The target is F0F1 ATP synthase subunit delta from Buchnera aphidicola.

Target sequence: MNFKRINISYPYAKAAFNYSLNNNCLEQWKEMLSFSSQILNDNYIQNLFLNSIYSHKNMASILLLILDNKIDKFFKNFIRLIGIHNRILIINFIFKEFMILYYKYNNILNVTLTSCVLLNNNELNIIKQKLENKLSKKINILNIIDKSILGGIILQFNDTVFDFSIRNNLKLLSDFLQC

Starting minibinder sequence: SRRRRRRRRREIRQEYEEKLIIFLIKMPPPKLKALGKKLAAALKMADDDDEDDEDLDAWEAAIDALLEEAEEELQ

Predicted starting complex, target first:
Amino acid sequence: MNFKRINISYPYAKAAFNYSLNNNCLEQWKEMLSFSSQILNDNYIQNLFLNSIYSHKNMASILLLILDNKIDKFFKNFIRLIGIHNRILIINFIFKEFMILYYKYNNILNVTLTSCVLLNNNELNIIKQKLENKLSKKINILNIIDKSILGGIILQFNDTVFDFSIRNNLKLLSDFLQC
Amino acid sequence: SRRRRRRRRREIRQEYEEKLIIFLIKMPPPKLKALGKKLAAALKMADDDDEDDEDLDAWEAAIDALLEEAEEELQ
């Protein structure tokens, strides 16, 4: 049963993801974790660790030597930290958890665009590109038709709603006039 | 419920641990080693199945002390 290993690996995966995202090195950390996981899954390396008298602390040093120039100093410290806890083998689980976060982030920021009429592909691509530039994310737009908004658009993503509809402007005016 | 309270406590600990890991990877290697061992000890404090508020408070105090020490080293 691997639930305890998953609970241990998740904070490391989330730290790696959030650090690399905030420092604009997400792809580099993906590659560095992928290389680390490939090395640890190699049959020669597994036999070396299983059949040797090397301590678990030495496993981190061996991994760092193999990776060498392919990783930066912050990723070296990430490996050192895991090595201090004698848990180098959780890197495979860390990579798996990281890739789940990576796919969620890169595959879909789903934006619901509500309009009175169906937008054509050219109009949607213009909006998609402007949103991608503004938000620095890949965008998937779902166009929904709602004639009750009278005009304009409503953009919805995650917990955020931007209501640029004529319906909302009339509602705001109506609320003002009742005061 | 008891299960919902355990899940929330585990989620809080994971959030603190995530932030501390991000902070620790910025440290010079000698300091990383020292603080990393303290983190491992604090995580073992939280390993018991029957958690109470005093155990959580002790864990939070240990993590807060680690964060304070790490912030001094980055200045």
């Amino acid at each position: 049963m691997n639930f305890k290993r998953i609970n241990i690996s998740y904070p490391y995966a989330k730290a790696a993801f959030n650090y690399s995202l905030n420092n604009n090195c997400l792809e580099q950390w993906k590659e560095m974790l992928s290389f680390s996981s490939q090395i640890l899954n190699d049959n020669y390396i597994q036999n070396l660790f299983l059949n040797s008298i090397y301590s678990h602390k030495n496993m981190a040093s061996i991994l760092l030597l193999i990776l060498d120039n392919k990783i930066d100093k912050f990723f070296k410290n990430f490996i050192r930290l895991i090595g201090i806890h004698n848990r180098i083998l959780i890197i495979n689980f860390i990579f798996k958890e990281f890739m789940i976060l990576y796919y969620k982030y890169n595959n879909i920021l789903n934006v619901t665009l509500t309009s009175c009429v169906l937008l054509n592909n050219n109009e949607l691509n213009i909006i998609k590109q402007k949103l991608e530039n503004k938000l620095s994310k890949k965008i998937n737009i779902l166009n929904i038709i709602d004639k009750s908004i009278l005009g304009g658009i409503i953009l919805q993503f995650n917990d955020t709603v931007f209501d640029f509809s004529i319906r909302n402007n009339l509602k705001l005016l109506s609320d003002f006039l009742q005061c | 419920s008891r299960r919902r309270r355990r899940r929330r406590r585990r989620e809080i600990r994971q959030e603190y641990e995530e932030k501390l890991i991000i902070f620790l990877i910025k440290m010079p290697p000698p300091k990383l080693k020292a603080l990393g061992k303290k983190l491992a000890a604090a995580l073992k404090m939280a390993d018991d199945d029957d958690e109470d508020d005093e155990d959580l408070d002790a864990w939070e105090a240990a993590i807060d002390a680690l964060l304070e020490e790490a912030e001094e080293e980055l200045q």

Every structure here is computed, and every verdict on binding comes from a prediction about the interface, not from a measurement.

## Variant 1: Q14N

After Q14N, the predicted interface is about as stable as that of the starting design, which serves as the reference. Q14, in the binder's first helix, rests against target P11 and hydrogen bonds to the backbone of target N7. Asparagine has the same amide on a shorter arm, and it keeps the P11 contact but loses the bond. Elsewhere, binder K33 comes near the like-charged target K57. The lost bond appears to be worth little, and the reference is unchanged.

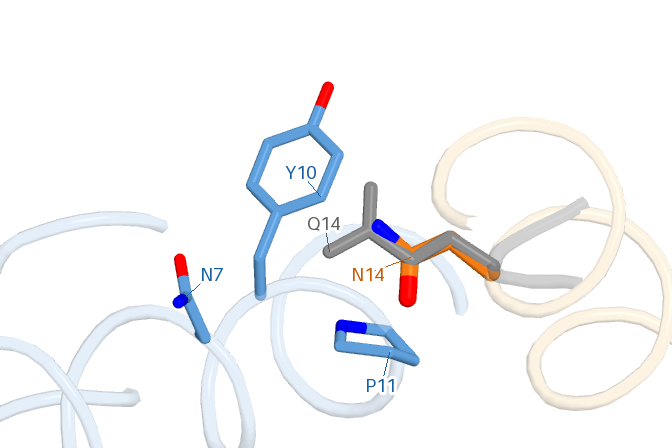
Q14N beside target N7, Y10 and P11, with the old side chain in gray, the new one in orange and the target's residues in blue. Dashes in these pictures mark polar contacts in a single prediction; a bond that most other predictions lack is treated as absent in the text.

## Variant 2: Q14D

Predicted affinity with Q14D shows no real departure from the reference. Like asparagine, aspartate touches target P11 and makes no bond to N7. It also brings a negative charge, at no evident cost, which suggests that this position is tolerant of both length and charge. Q14 stays.

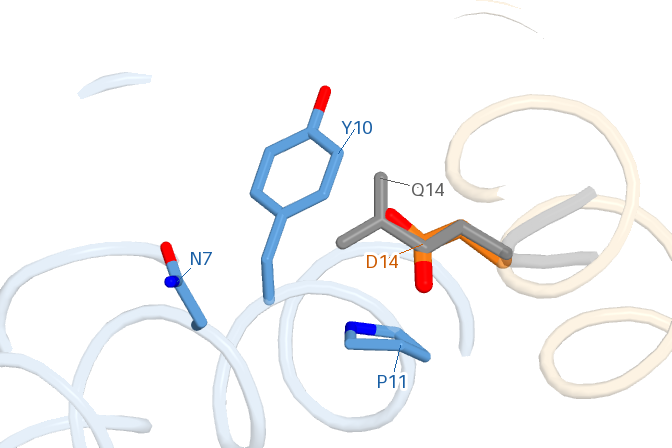
Q14D with target N7, Y10 and P11.

## Variant 3: I25V

Swapping in I25V is expected to weaken binding. I25, late in the first helix, nestles among target Y19, W29, N77 and F78, while its backbone hydrogen bonds to N77. Valine keeps that bond and most of the packing but no longer reaches W29. Being a carbon smaller, it probably fills this largely aromatic pocket less well. The reference keeps I25.

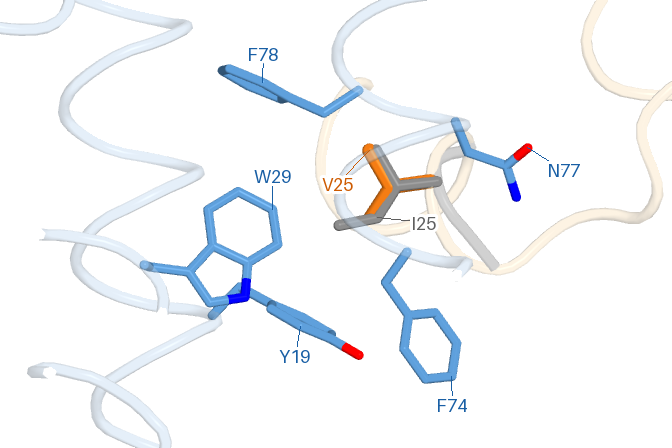
I25V among target Y19, W29, F74, N77 and F78.

## Variant 4: L24N

Set against the reference, L24N is predicted to bind far worse. L24, in the first helix, lies against target L81, one leucine covering another. With asparagine, the binder cannot be placed on the target with confidence, so there are no new contacts to read. A polar amide is a poor partner for leucine and is also less favorable in a helix, and either effect could contribute. L24 is retained.

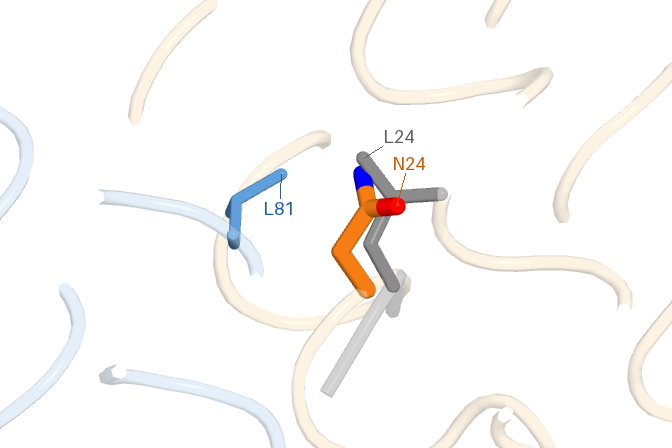
L24N next to target L81.

## Variant 5: K26Q + A46V

The K26Q + A46V variant is predicted to bind more strongly than the reference. At the end of the first helix, K26 leans on target Y19, and glutamine keeps that contact while adding target F74. A neutral amide may lie more comfortably against aromatic rings than the charged lysine does here. Binder position 46, in a loop, has no consistent contact with the target as either alanine or valine.

The visible change is at position 26, but neither substitution is tested alone, so the gain belongs to the pair. Both enter the new reference.

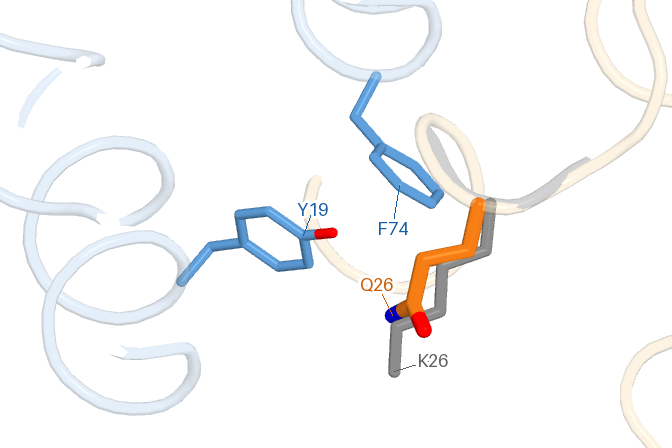
K26Q beside target Y19 and F74.

## Variant 6: E18A

With E18A, the modelled interface is about as stable as before. Binder E18, in the first helix, lies across target K14 and A15 and hydrogen bonds to target N18. Alanine gives up the bond, still touches K14 and A15, and picks up target P11. The bond may add little because water can satisfy the same groups, or the new packing may offset its loss. E18A is not carried forward.

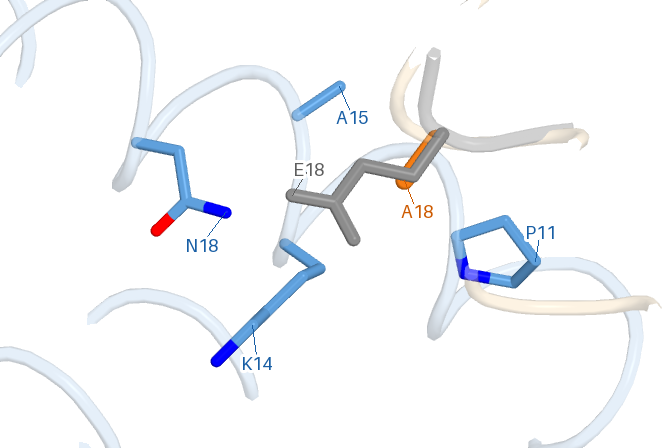
E18A with target P11, K14, A15 and N18.

## Variant 7: E17Q

For E17Q, predicted affinity is level with the reference. E17, also in the first helix, sits against target P11, and glutamine does the same. The substitution removes a charge while preserving size and much of the polarity, so the charge itself seems to matter little beside the proline ring. The reference keeps E17.

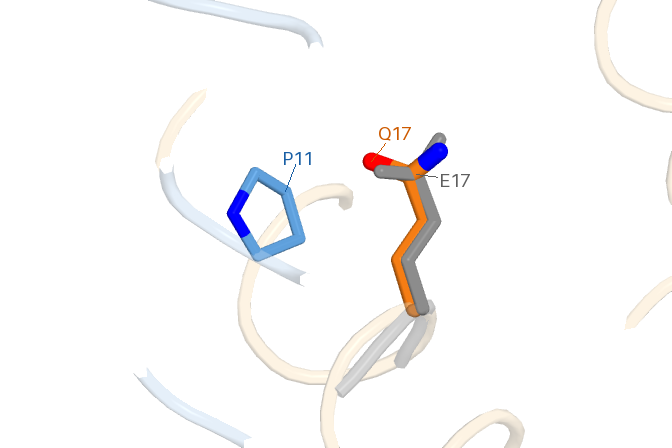
E17Q next to target P11.

## Variant 8: L43D

Introducing L43D is expected to give a stronger binder. L43, in the binder's second helix, only grazes target H85 and R87, whereas aspartate hydrogen bonds to H85. The surrounding contacts shift too: the backbone bond to H85 passes from binder G36 to A40, and binder K33 leaves target I84.

A carboxylate plausibly suits the neighborhood of a histidine and an arginine better than a poorly buried leucine does. With several contacts moving at once, however, the new bond need not be the cause of the gain. D43 joins the reference.

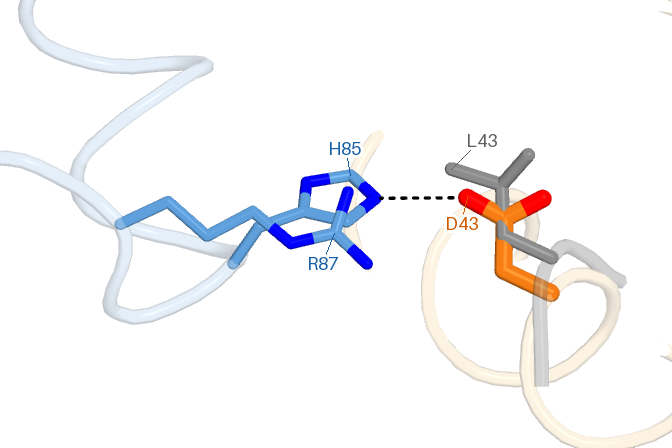
L43D near target H85 and R87.

## Variant 9: E17Q + I25L

Compared with the reference, E17Q + I25L is predicted to bind about equally well. Q17 again rests on target P11. L25 keeps the backbone bond to target N77 and the packing on N77 and F78, but loses Y19 and W29. Binder A40 also loses its backbone bond to target H85.

Since E17Q alone made little difference earlier, leucine appears to be tolerated at position 25. Losing the W29 contact therefore cannot by itself explain the decline with valine. Leucine preserves the nonpolar volume of isoleucine, which may matter more than exactly which rings it touches. Neither substitution is kept.

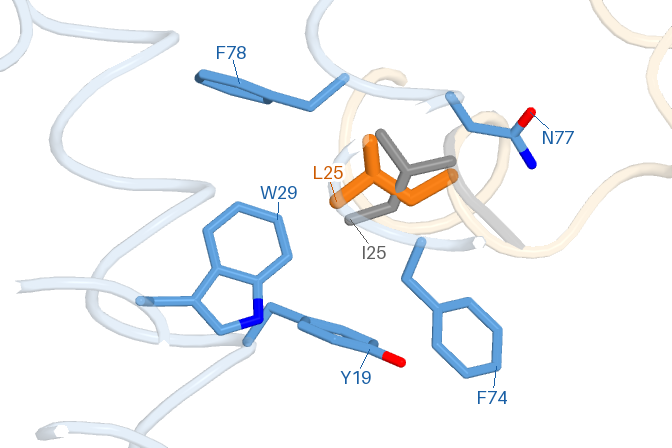
I25L among target Y19, W29, F74, N77 and F78.

## Variant 10: I22N + I25R

The I22N + I25R variant is predicted to bind far more weakly than the reference. In the first helix, I22 covers target A15 and Y19, and I25 occupies the adjoining aromatic pocket. The variant yields no reliable bound arrangement. Putting an amide and a long, charged side chain into this nonpolar patch probably disrupts its packing and buries groups that prefer water. The damage cannot be divided between the substitutions, and both isoleucines stay.

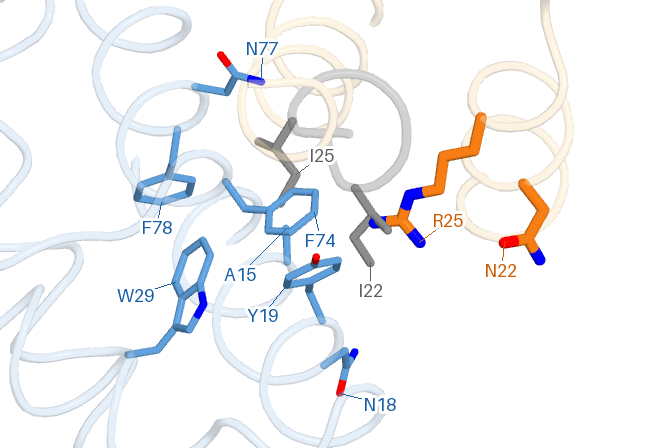
I22N + I25R laid onto the earlier design's pose, with target A15, N18, Y19, W29, F74, N77 and F78.

## Variant 11: D49E

D49E leaves the computed stability of the interface about where it was. D49 belongs to an acidic binder loop and just brushes target K4. Glutamate carries the same charge on a longer side chain, yet settles into no lasting contact. Such a marginal encounter probably contributes little either way, and D49 remains.

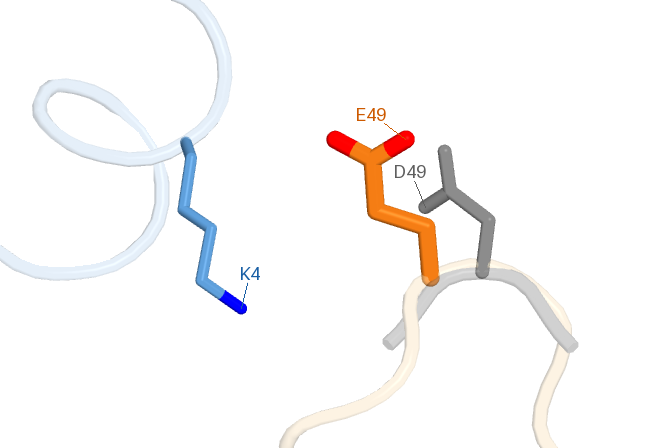
D49E near target K4.

## Variant 12: Q14W + A40Q

Predicted affinity for Q14W + A40Q is much the same as for the reference. At binder position 14, tryptophan preserves the bond to the target N7 backbone and extends the packing from P11 to N7 and Y10. In the second helix, Q40 behaves as alanine did, touching target H85 and bonding to it through the backbone. Binder D43 loses its bond to H85.

A larger contact surface does not guarantee a better prediction. The result fits a tolerant position 14, although opposing effects within the pair cannot be excluded. The reference is unchanged.

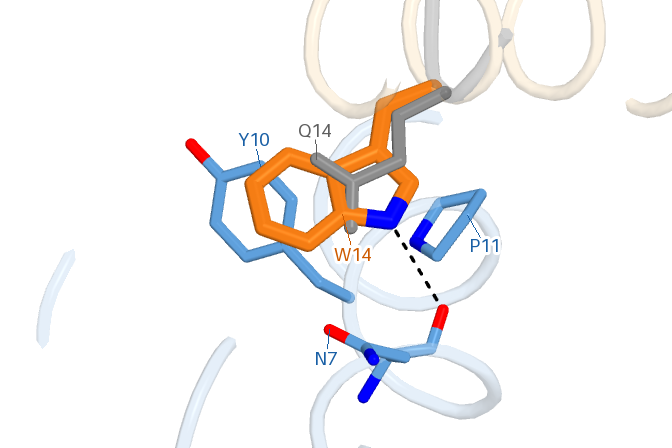
Q14W with target N7, Y10 and P11.

## Variant 13: M27E

Making the M27E substitution is expected to weaken binding. M27 sits in the loop just after the first helix, and its backbone hydrogen bonds to target N77. Glutamate keeps this bond, so the contacts do not explain the decline. One possibility is that methionine supports the binder's own packing between its helices in a way that a charged side chain cannot. M27 is retained.

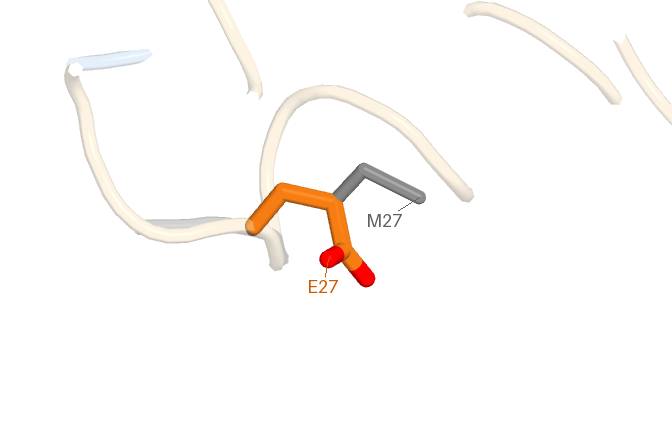
M27E, with no target residue close enough to be drawn.

## Variant 14: E18L + L39H

Weighed against the reference, E18L + L39H comes out equivalent in predicted binding. Binder L18 stays on target K14 and A15 but cannot hydrogen bond to target N18, echoing the alanine variant. In the second helix, H39 keeps leucine's contact with target H85 and adds a hydrogen bond to it, while the bond from binder D43 disappears. Target H85 may simply be trading one partner for another with no net benefit. Neither substitution is carried forward.

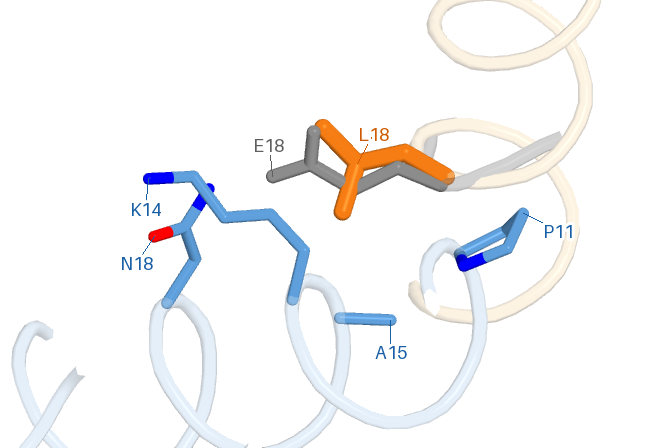
E18L with target P11, K14, A15 and N18.

## Variant 15: E17L

The E17L variant is predicted to bind the target more strongly than the reference. Leucine lies on target P11, just as glutamate did, so the partner is the same and the chemistry differs. Proline presents a nonpolar ring, which leucine can cover without taking a polar group away from water. Because glutamine brought no gain here, the benefit probably comes from hydrophobicity, perhaps helped by leucine's preference for helices, more than from charge removal.

Binder D43 loses its bond to target H85 here too, suggesting that this bond is not essential. E17L enters the reference.

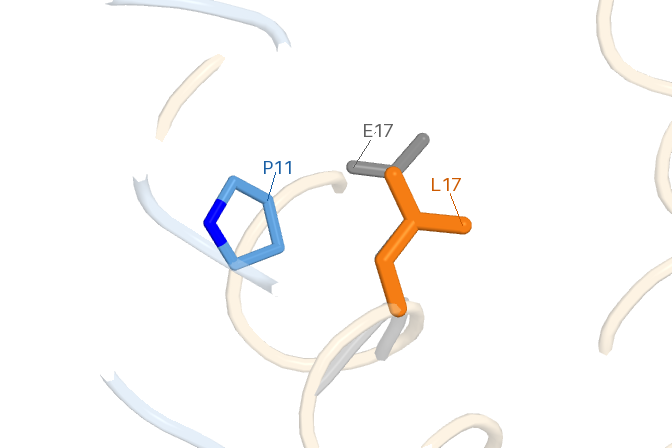
E17L next to target P11.

## What the predictions favor

The best design combines E17L, K26Q, L43D and A46V. It is predicted to bind far better than the starting design, and its interface is modelled with confidence.

Final sequence: SRRRRRRRRREIRQEYLEKLIIFLIQMPPPKLKALGKKLAAADKMVDDDDEDDEDLDAWEAAIDALLEEAEEELQ

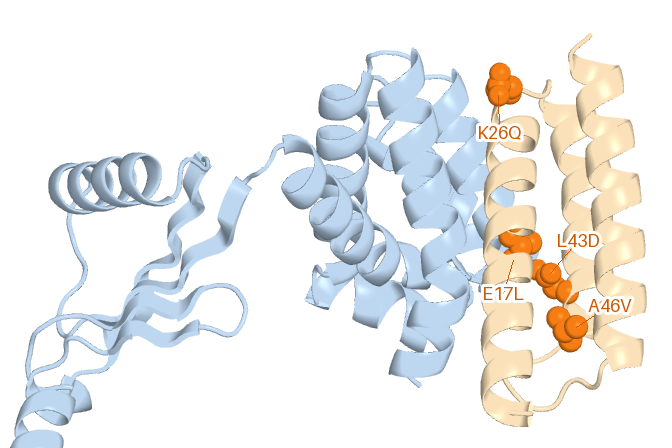
The whole final complex, with the target in pale blue, the binder in pale orange and the side chains that differ from the start as orange spheres.

The predictions favor a binder helix that lays nonpolar side chains along target P11, Y12, A15, Y19, F78 and L81. Binder I21, I22, L24 and I25 form this core, although I21 is never varied and I22 changes only alongside I25. Position 24 prefers leucine to asparagine, and position 25 favors the bulk of isoleucine or leucine over valine. Leucine at 17 extends the nonpolar face over target P11.

Beside the core, the backbones of binder residues 25 and 27 hydrogen bond to target N77, and the untested binder L32 covers target N77, R80 and L81. Glutamine at 26, introduced together with V46, lies against target Y19 and F74. Binder L39 and A40 rest on target H85, and nearby position 43 favors aspartate over leucine, even though its hydrogen bond comes and goes.

Binder positions 14, 18 and 49 accept the replacements tried with no predicted gain. The changes to avoid are polar or charged side chains in the core, a smaller residue at 25, and glutamate in place of M27.